Side-chain swaps in a minibinder against an Aerococcus EIIA protein

The target is phosphoenolpyruvate-dependent sugar phosphotransferase system EIIA 2 from Aerococcus.

Target sequence: MENQIDAIVPQAMILLDEEVENRDAAIHHLVSQAKEANLVNDVKQMEEAVLAREAEVSTAVGYQVAIPHGKSEAVNRPFIGFLRLKDTMLWNDSDEVKLIFLIGVPESNVDNIHLRFIAQLSKNLLNENFRAFISKESSQDKLYEFFKEIDFSVNRD

Starting binder sequence: MEFEFIPEEDADGDGQFVIFYADGSKEVIKLPPEYTEYFEEIEEDAKTPEDEKIALKVLMIMEALQQ

Folding the sequences together gives this model.
């Protein structure tokens, strides 16, 4: 459906209660899913962009959240993927993470819908009830609809 | 580490954010004008050290991903 393709957080990119070995495996899982959803056209190239950025500055942002990201020719259109882990894992030497938002942006991006979503996401991350919601909600559909609501609220500007 | 917003009338051009590092260095980040209001709201809402970490990290992410 057109809305699923155009949504900044596609439903196929909402992965709940999964197990991965480490940070790089979590990033690989999300990028591989983005390839399956035709959001990424080259898994290795996208992973290299994300890991290069991670090496510059850790993307753990607090409250067990990480926001790995990359701007790459391997990205077909801007997207955000959400991965919730079954158990926390170490993201760097000192930060444990359970909630991962992967952000992909094309090199020749023509709008800033991802920036609007990131701004609204970060405001919501300051709210304890929101953090509980994304950590515990079992319904992929409810998460998808909520992320779509964030997208709509910032697009009106 | 902390940041502050410098509005357009006080900056040379668009409004900008400045990150102040503990070693006294600084980094200037410019966002598209249409998004300044949203980030100002995030800065205003950050009340704890962990909230400030989120705000700062998100500012760095947005700068890295803007077109």
């Amino acid at each position: 459906m057109e809305n699923q393709i155009d949504a900044i957080v596609p439903q196929a990119m909402i992965l709940l209660d999964e197990e991965v070995e480490n940070r790089d495996a979590a990033i690989h899982h999300l990028v591989s899913q983005a390839k399956e959803a035709n959001l990424v056209n080259d898994v290795k190239q996208m992973e290299e962009a994300v890991l290069a950025r991670e090496a510059e500055v850790s993307t753990a942002v607090g409250y067990q959240v990480a926001i790995p990201h990359g701007k790459s020719e391997a990205v077909n259109r801007p997207f955000i993927g959400f991965l919730r882990l079954k158990d926390t894992m170490l993201w760097n030497d000192s930060d444990e993470v359970k909630l991962i938002f992967l952000i992909g942006v094309p090199e020749s991006n023509v709008d800033n819908i991802h920036l609007r979503f990131i701004a609204q996401l970060s405001k919501n991350l300051l709210n304890e009830n929101f953090r509980a919601f994304i950590s515990k909600e079992s319904s992929q559909d409810k998460l998808y609809e909520f992320f779509k609501e964030i997208d709509f609220s910032v697009n009106r500007d | 580490m902390e940041f502050e917003f410098i509005p357009e009338e006080d900056a040379d051009g668009d409004g900008q954010f400045v990150i102040f590092y503990a070693d006294g260095s600084k980094e200037v980040i410019k966002l598209p004008p249409e998004y300044t209001e949203y980030f100002e709201e995030i800065e205003e809402d950050a009340k704890t050290p962990e909230d400030e970490k989120i705000a700062l990290k998100v500012l760095m992410i947005m700068e890295a991903l803007q077109q």

All structures and outcomes described here are computed predictions, with no laboratory measurement behind them.

(1) Introduced into the binder, Gln67→Leu gives a predicted affinity about equal to that of the starting design, which serves as the reference until a mutant improves on it. The terminal glutamine only grazes the target, whereas leucine lies against target residues Asn109 to Asn112 and forms a backbone hydrogen bond to Asn112. These additions bring no evident benefit, and binder Ile42 loses contact with target Ser122.

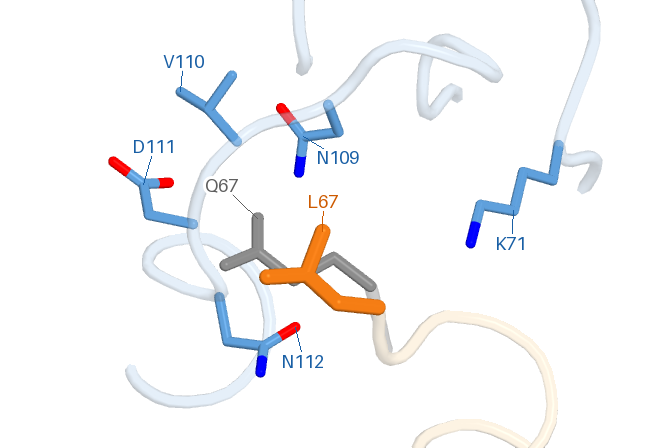
Gln67→Leu near target Lys71 and Asn109 to Asn112, with the old side chain gray, the new one orange and target residues blue. Here and below, any dashes link polar atoms that lie close in one sampled model; a bond that most other predictions lack is treated as absent in the text.

(2) The computed verdict on Tyr38→Leu + Ile61→Gly + Ala64→Leu + Leu65→Phe is reduced binding. In binder helix 2, Gly61 gives up packing against target Ile67 and His69, and Phe65 loses target Ile103 and Val105. New target contacts, including Arg116 for Leu38 and Arg53 for Leu64, apparently cannot replace this hydrophobic packing, although no swap is tested alone.

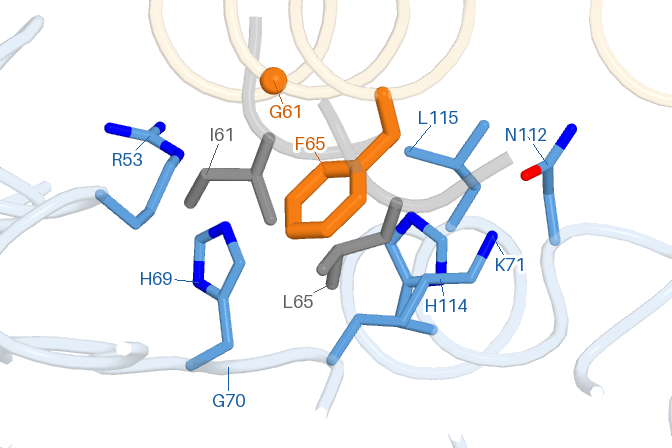
Leu65→Phe and Ile61→Gly with target residues including Arg53, His69, His114 and Leu115.

(3) For Ile42→Asp + Met60→Leu, the predicted binding outlook is negative. Ile42 in binder helix 1 rests against target Ser122 and Lys123, and the backbone of binder Met60 hydrogen-bonds to target Arg53. Neither replacement keeps a stable contact, and the salt bridge from binder Glu41 to target Lys123 disappears. A short, charged side chain may suit position 42 poorly.

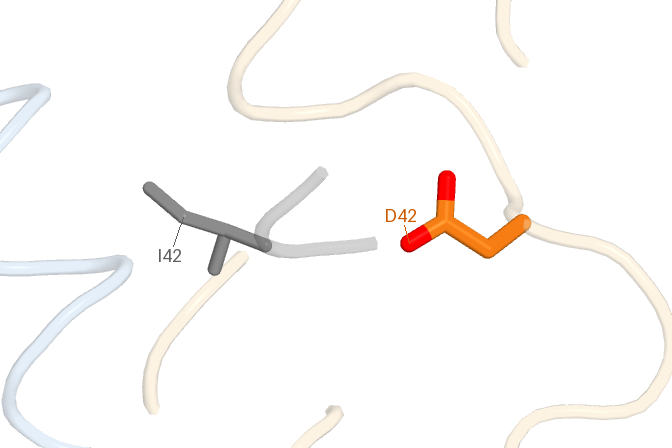
Ile42→Asp, with the old binder laid onto the new pose and no target residue near enough to draw.

(4) The Ala46→Asn mutant is predicted to bind less tightly than the reference. This loop alanine only brushes target Leu126, and asparagine finds no lasting partner. Binder Ile42 loses target Ser122, and binder Leu65 loses its backbone hydrogen bond to target His114, suggesting an indirect effect on how the helices sit.

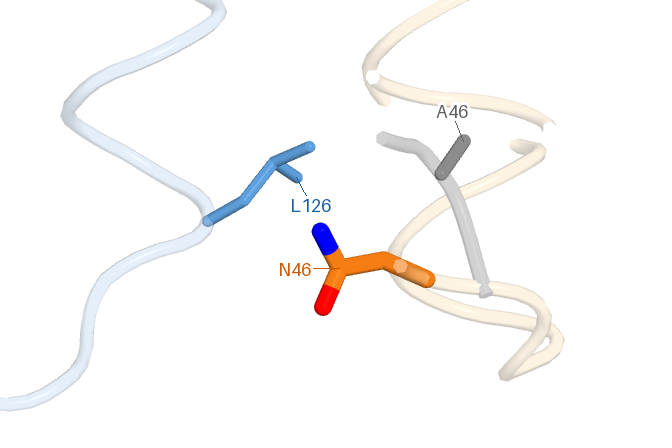
Ala46→Asn beside target Leu126.

(5) The Asp51→Glu mutant shows reduced modelled binding. Asp51 in binder helix 2 hydrogen-bonds to target Tyr63. Glutamate touches target Tyr63 and Leu126 but lacks that bond, while binder Ile54 loses target Val61 and binder Leu65 loses its bond to target His114. Since the charge is unchanged, the extra methylene probably misplaces the carboxylate.

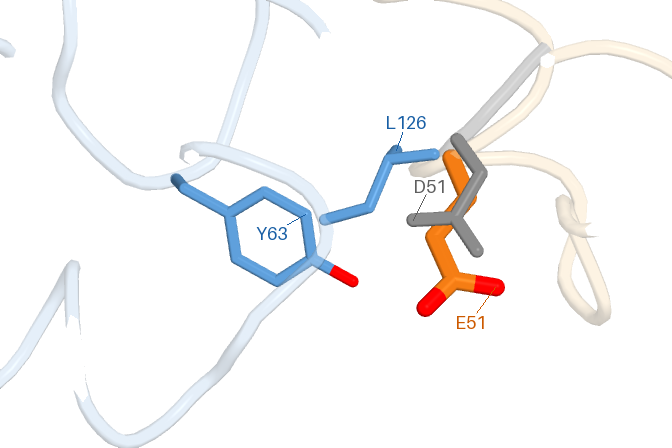
Asp51→Glu with target Tyr63 and Leu126.

(6) Introduced into the binder, Pro32→Phe leaves the predicted affinity about the same. The loop proline scarcely reaches target Asn112, while phenylalanine lies against both Asn112 and Leu115, and binder Met62 gains target Ala119. The contacts do not explain why this extra packing brings no gain, and the swap is not kept.

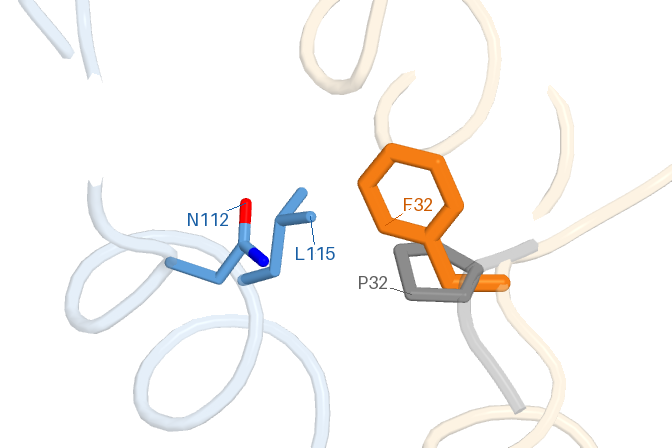
Pro32→Phe with target Asn112 and Leu115.

(7) The computed verdict on Ile42→Leu is improved binding. Leucine keeps the helix 1 contacts with target Ser122 and Lys123 and also reaches Leu126. Moving the branch one carbon outward seems to fit the target helix better without sacrificing hydrophobicity, and leucine's greater helix propensity may contribute. This mutant becomes the reference.

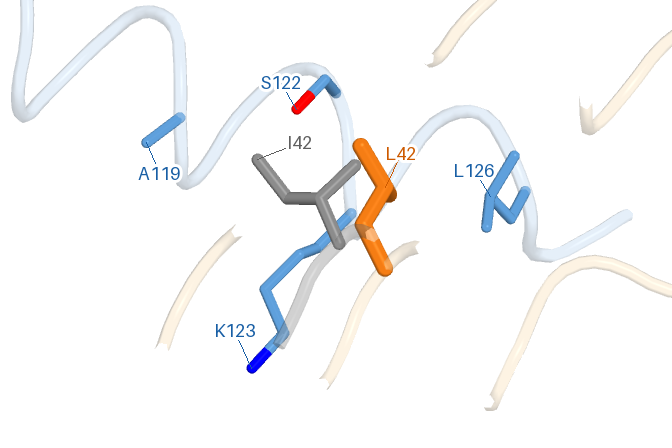
Ile42→Leu with target Ala119, Ser122, Lys123 and Leu126.

(8) For Lys57→Ile, the predicted binding outlook is negative. Both side chains contact target Val61 from helix 2, but only lysine can hydrogen-bond to the backbone of target Ser58. Elsewhere, binder Tyr38 gains a bond to target Ser122 and binder Gln67 loses target Val110. Position 57 appears to favor a long side chain with a polar tip.

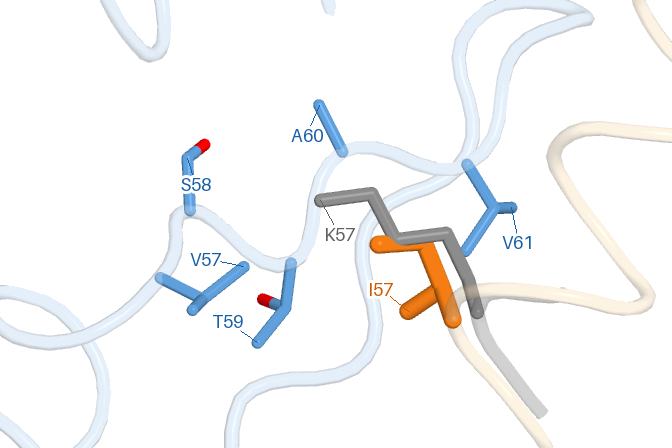
Lys57→Ile alongside target residues Val57 to Val61.

(9) The Leu65→Met + Gln66→Glu mutant is expected to bind less tightly than the reference. Binder Met65 keeps target His69 and His114 and adds Leu115, but loses Ile103, Val105 and the backbone hydrogen bond to His114. Binder Glu66 lacks the backbone bond that glutamine makes to target Lys71. Either swap could loosen the end of helix 2.

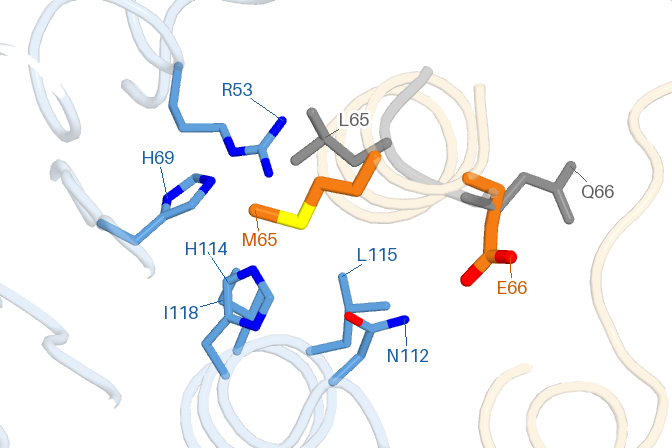
Leu65→Met and Gln66→Glu near target His69, Asn112, His114 and Leu115, with the old binder laid onto the new pose.

(10) The Tyr38→Gln + Leu42→His + Ile54→Val + Gln67→Met mutant shows reduced modelled binding. The new residues hydrogen-bond to target Ala119, Ser122, Val61 and Lys71, respectively. However, the smaller Val54 no longer packs against target Val61 or Leu126, and binder Met60 and Gln66 lose their backbone bonds to the target. The new polar contacts may not repay the lost packing and the cost of shedding water.

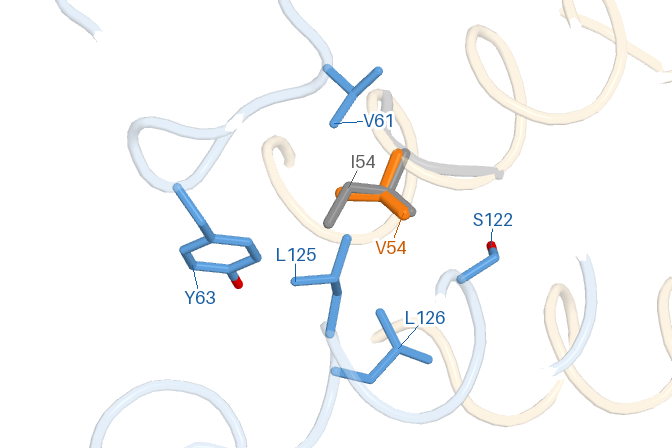
Ile54→Val with target Val61, Tyr63, Ser122, Leu125 and Leu126.

(11) Introduced together, Leu42→Arg + Ile54→Asn + Met62→Ile + Gln67→Ile give a severely compromised predicted affinity. The mutant cannot be placed reliably, so its contacts are unknown. In the reference, binder Leu42 and Ile54 both meet target Leu126, and binder Met62 meets target Leu115 and Ile118. Charged or polar groups at 42 and 54 plausibly disrupt this largely hydrophobic surface.

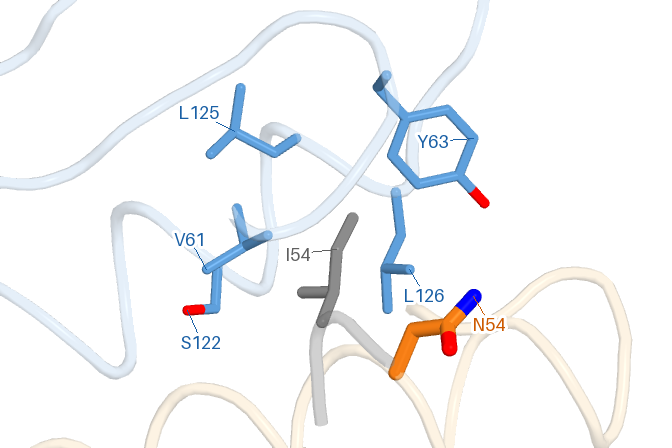
Ile54→Asn with target Val61, Tyr63, Ser122, Leu125 and Leu126.

(12) The computed verdict on Tyr38→Ala + Leu42→Phe + Ala46→Ser + Ile61→Leu is greatly reduced binding. No trustworthy bound arrangement emerges. The swaps remove a ring that contacts target Ala119 and Lys123, alter two residues near target Leu126, and reshape the side chain facing target Ile67 and His69. Crowding at position 42 is one possible cause among several.

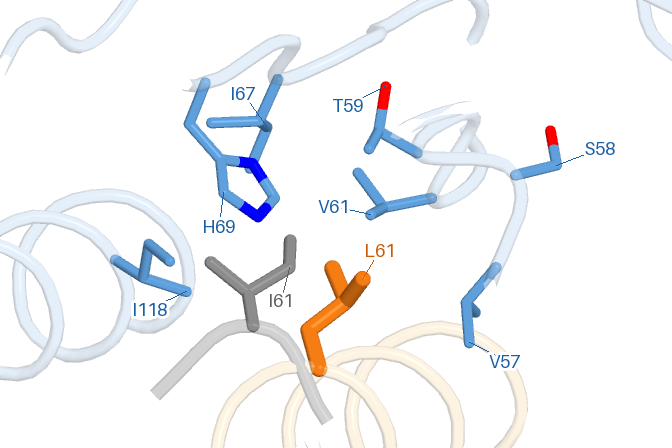
Ile61→Leu with target residues including Thr59, Val61, Ile67 and His69.

(13) For Tyr35→Ala + Tyr38→Asp, the predicted binding outlook is positive. In the binder loop, Ala35 keeps target Leu115 but forfeits tyrosine's hydrogen bonds to the target backbone at Asn112 and Arg116. In helix 1, Asp38 trades packing against target Ala119 and Lys123 for a salt bridge to Arg116 and a hydrogen bond to Gln120. Binder Pro32 and Glu34 also gain contacts. Charge pairing and a closer approach of the loop may both help, and both swaps enter the new reference.

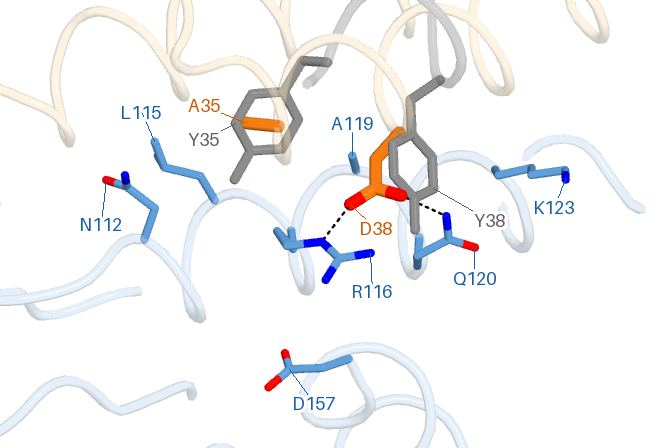
Tyr38→Asp and Tyr35→Ala with target residues including Asn112, Leu115, Arg116 and Gln120.

(14) The Glu34→Asp mutant is predicted to bind about as tightly as the reference. Either acidic side chain lies against target Arg116, so this loop position seems to tolerate shortening. The reference retains Glu34.

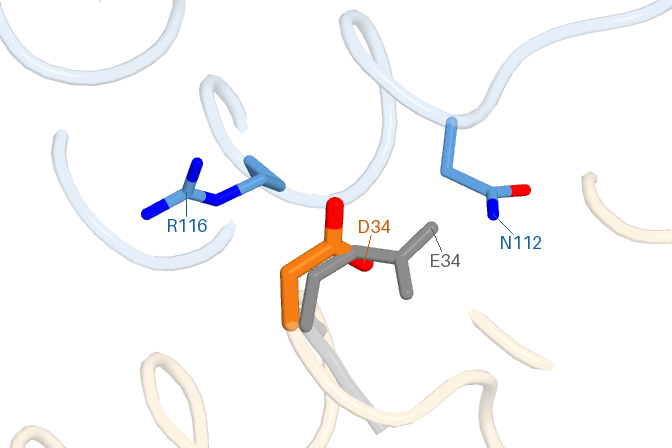
Glu34→Asp with target Asn112 and Arg116.

(15) The Glu34→His + Ala35→Pro + Asp38→Lys + Asp51→Tyr mutant shows sharply reduced modelled binding. Its position on the target is uncertain, so any explanation rests on the old contacts. Two acids beside target Arg116 disappear, one replaced by a potentially repulsive lysine. Proline constrains the loop near target Leu115, and a bulky ring replaces the aspartate bonded to target Tyr63.

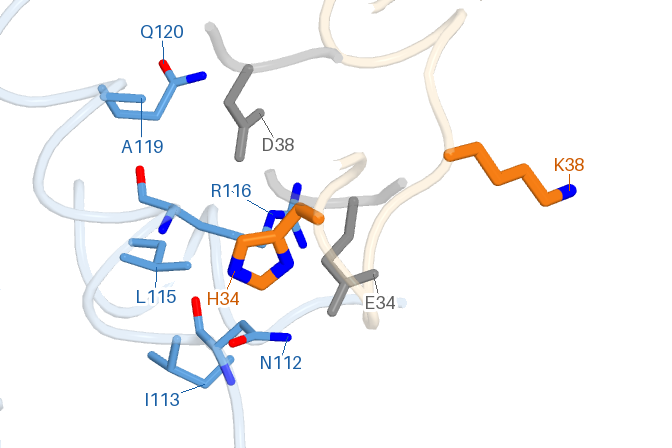
Asp38→Lys and Glu34→His near target Asn112, Arg116 and Gln120, with the mutant laid onto the earlier design's pose.

(16) Introduced into the binder, Glu34→Asn + Leu42→Phe give a much lower predicted affinity. No dependable complex is obtained. Asparagine removes a charge beside target Arg116, and phenylalanine may be too large for leucine's place against target Ser122, Lys123 and Leu126. Both mutants containing Phe42 fare very poorly, although neither isolates it.

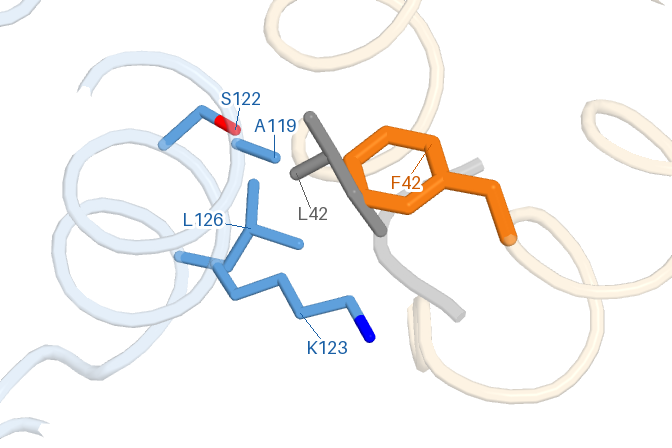
Leu42→Phe with target Ala119, Ser122, Lys123 and Leu126.

(17) The computed verdict on Glu34→Asp + Ile54→Phe + Ala55→Val + Lys57→Arg is improved binding. Binder Phe54 keeps target Val61, Tyr63 and Leu126 and adds Ser122 and Leu125, plausibly filling this site more completely. Binder Arg57 replaces the bond to target Ser58 with a salt bridge to target Asp95. Binder Asp34, neutral on its own, hydrogen-bonds to target Asn112 and Arg116, while position 55 still has no stable target contact. Binder Phe39 gains target Leu115 as binder Pro32 and Ala35 leave it. The contributions cannot be separated, and all four swaps are kept.

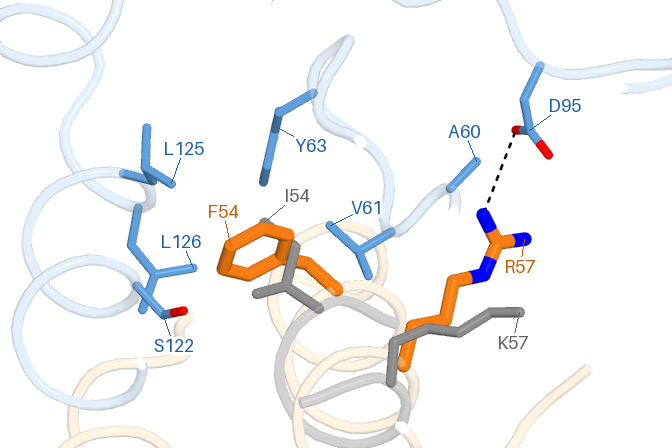
Ile54→Phe and Lys57→Arg with target residues including Val61, Tyr63, Asp95, Leu125 and Leu126.

Mutant 17 is the best design overall, with a confidently modelled interface and far better predicted binding than the start. It carries Glu34→Asp + Tyr35→Ala + Tyr38→Asp + Ile42→Leu + Ile54→Phe + Ala55→Val + Lys57→Arg.

Final binder sequence: MEFEFIPEEDADGDGQFVIFYADGSKEVIKLPPDATEDFEELEEDAKTPEDEKFVLRVLMIMEALQQ

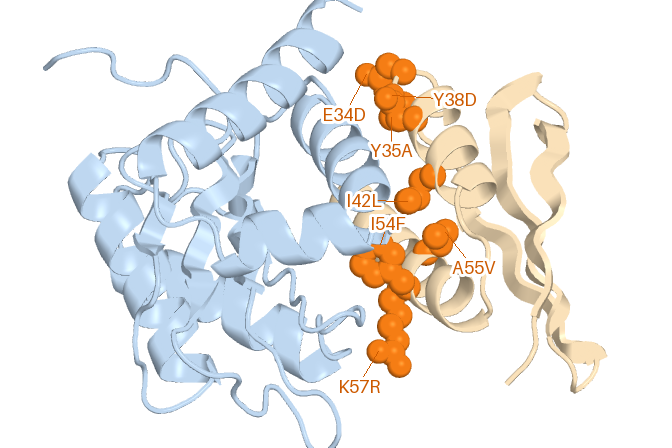
The whole final complex, with the target pale blue, the binder pale orange and side chains that differ from the start as orange spheres.

The predictions favor a hydrophobic center, with binder Leu42 against target Ser122, Lys123 and Leu126, and a large nonpolar residue such as Phe54 between that target helix and the loop bearing Val61 and Tyr63. Leu42 is the only gain traced to a single swap. Results from combined swaps also support keeping binder Ile61 and Leu65 against the target surface around Ile67, His69 and Ile103.

Around this center, the predictions favor well-matched polar groups. Binder Asp51 pairs with target Tyr63, binder Asp38 (accompanied by a small Ala35) with target Arg116 and Gln120, and binder Glu41 and Asp45 with target Lys123. Position 57 suits a long basic side chain that can reach target Ser58 or Asp95, and either acid serves at 34.

The predictions disfavor Asn46, Glu51 and Ile57 in the binder, each tested alone. With less certainty, they also disfavor polar or aromatic residues at 42, smaller or polar residues at 54, and a positive charge at 38. Added hydrophobic contact at binder positions 32 and 67 brings no predicted benefit.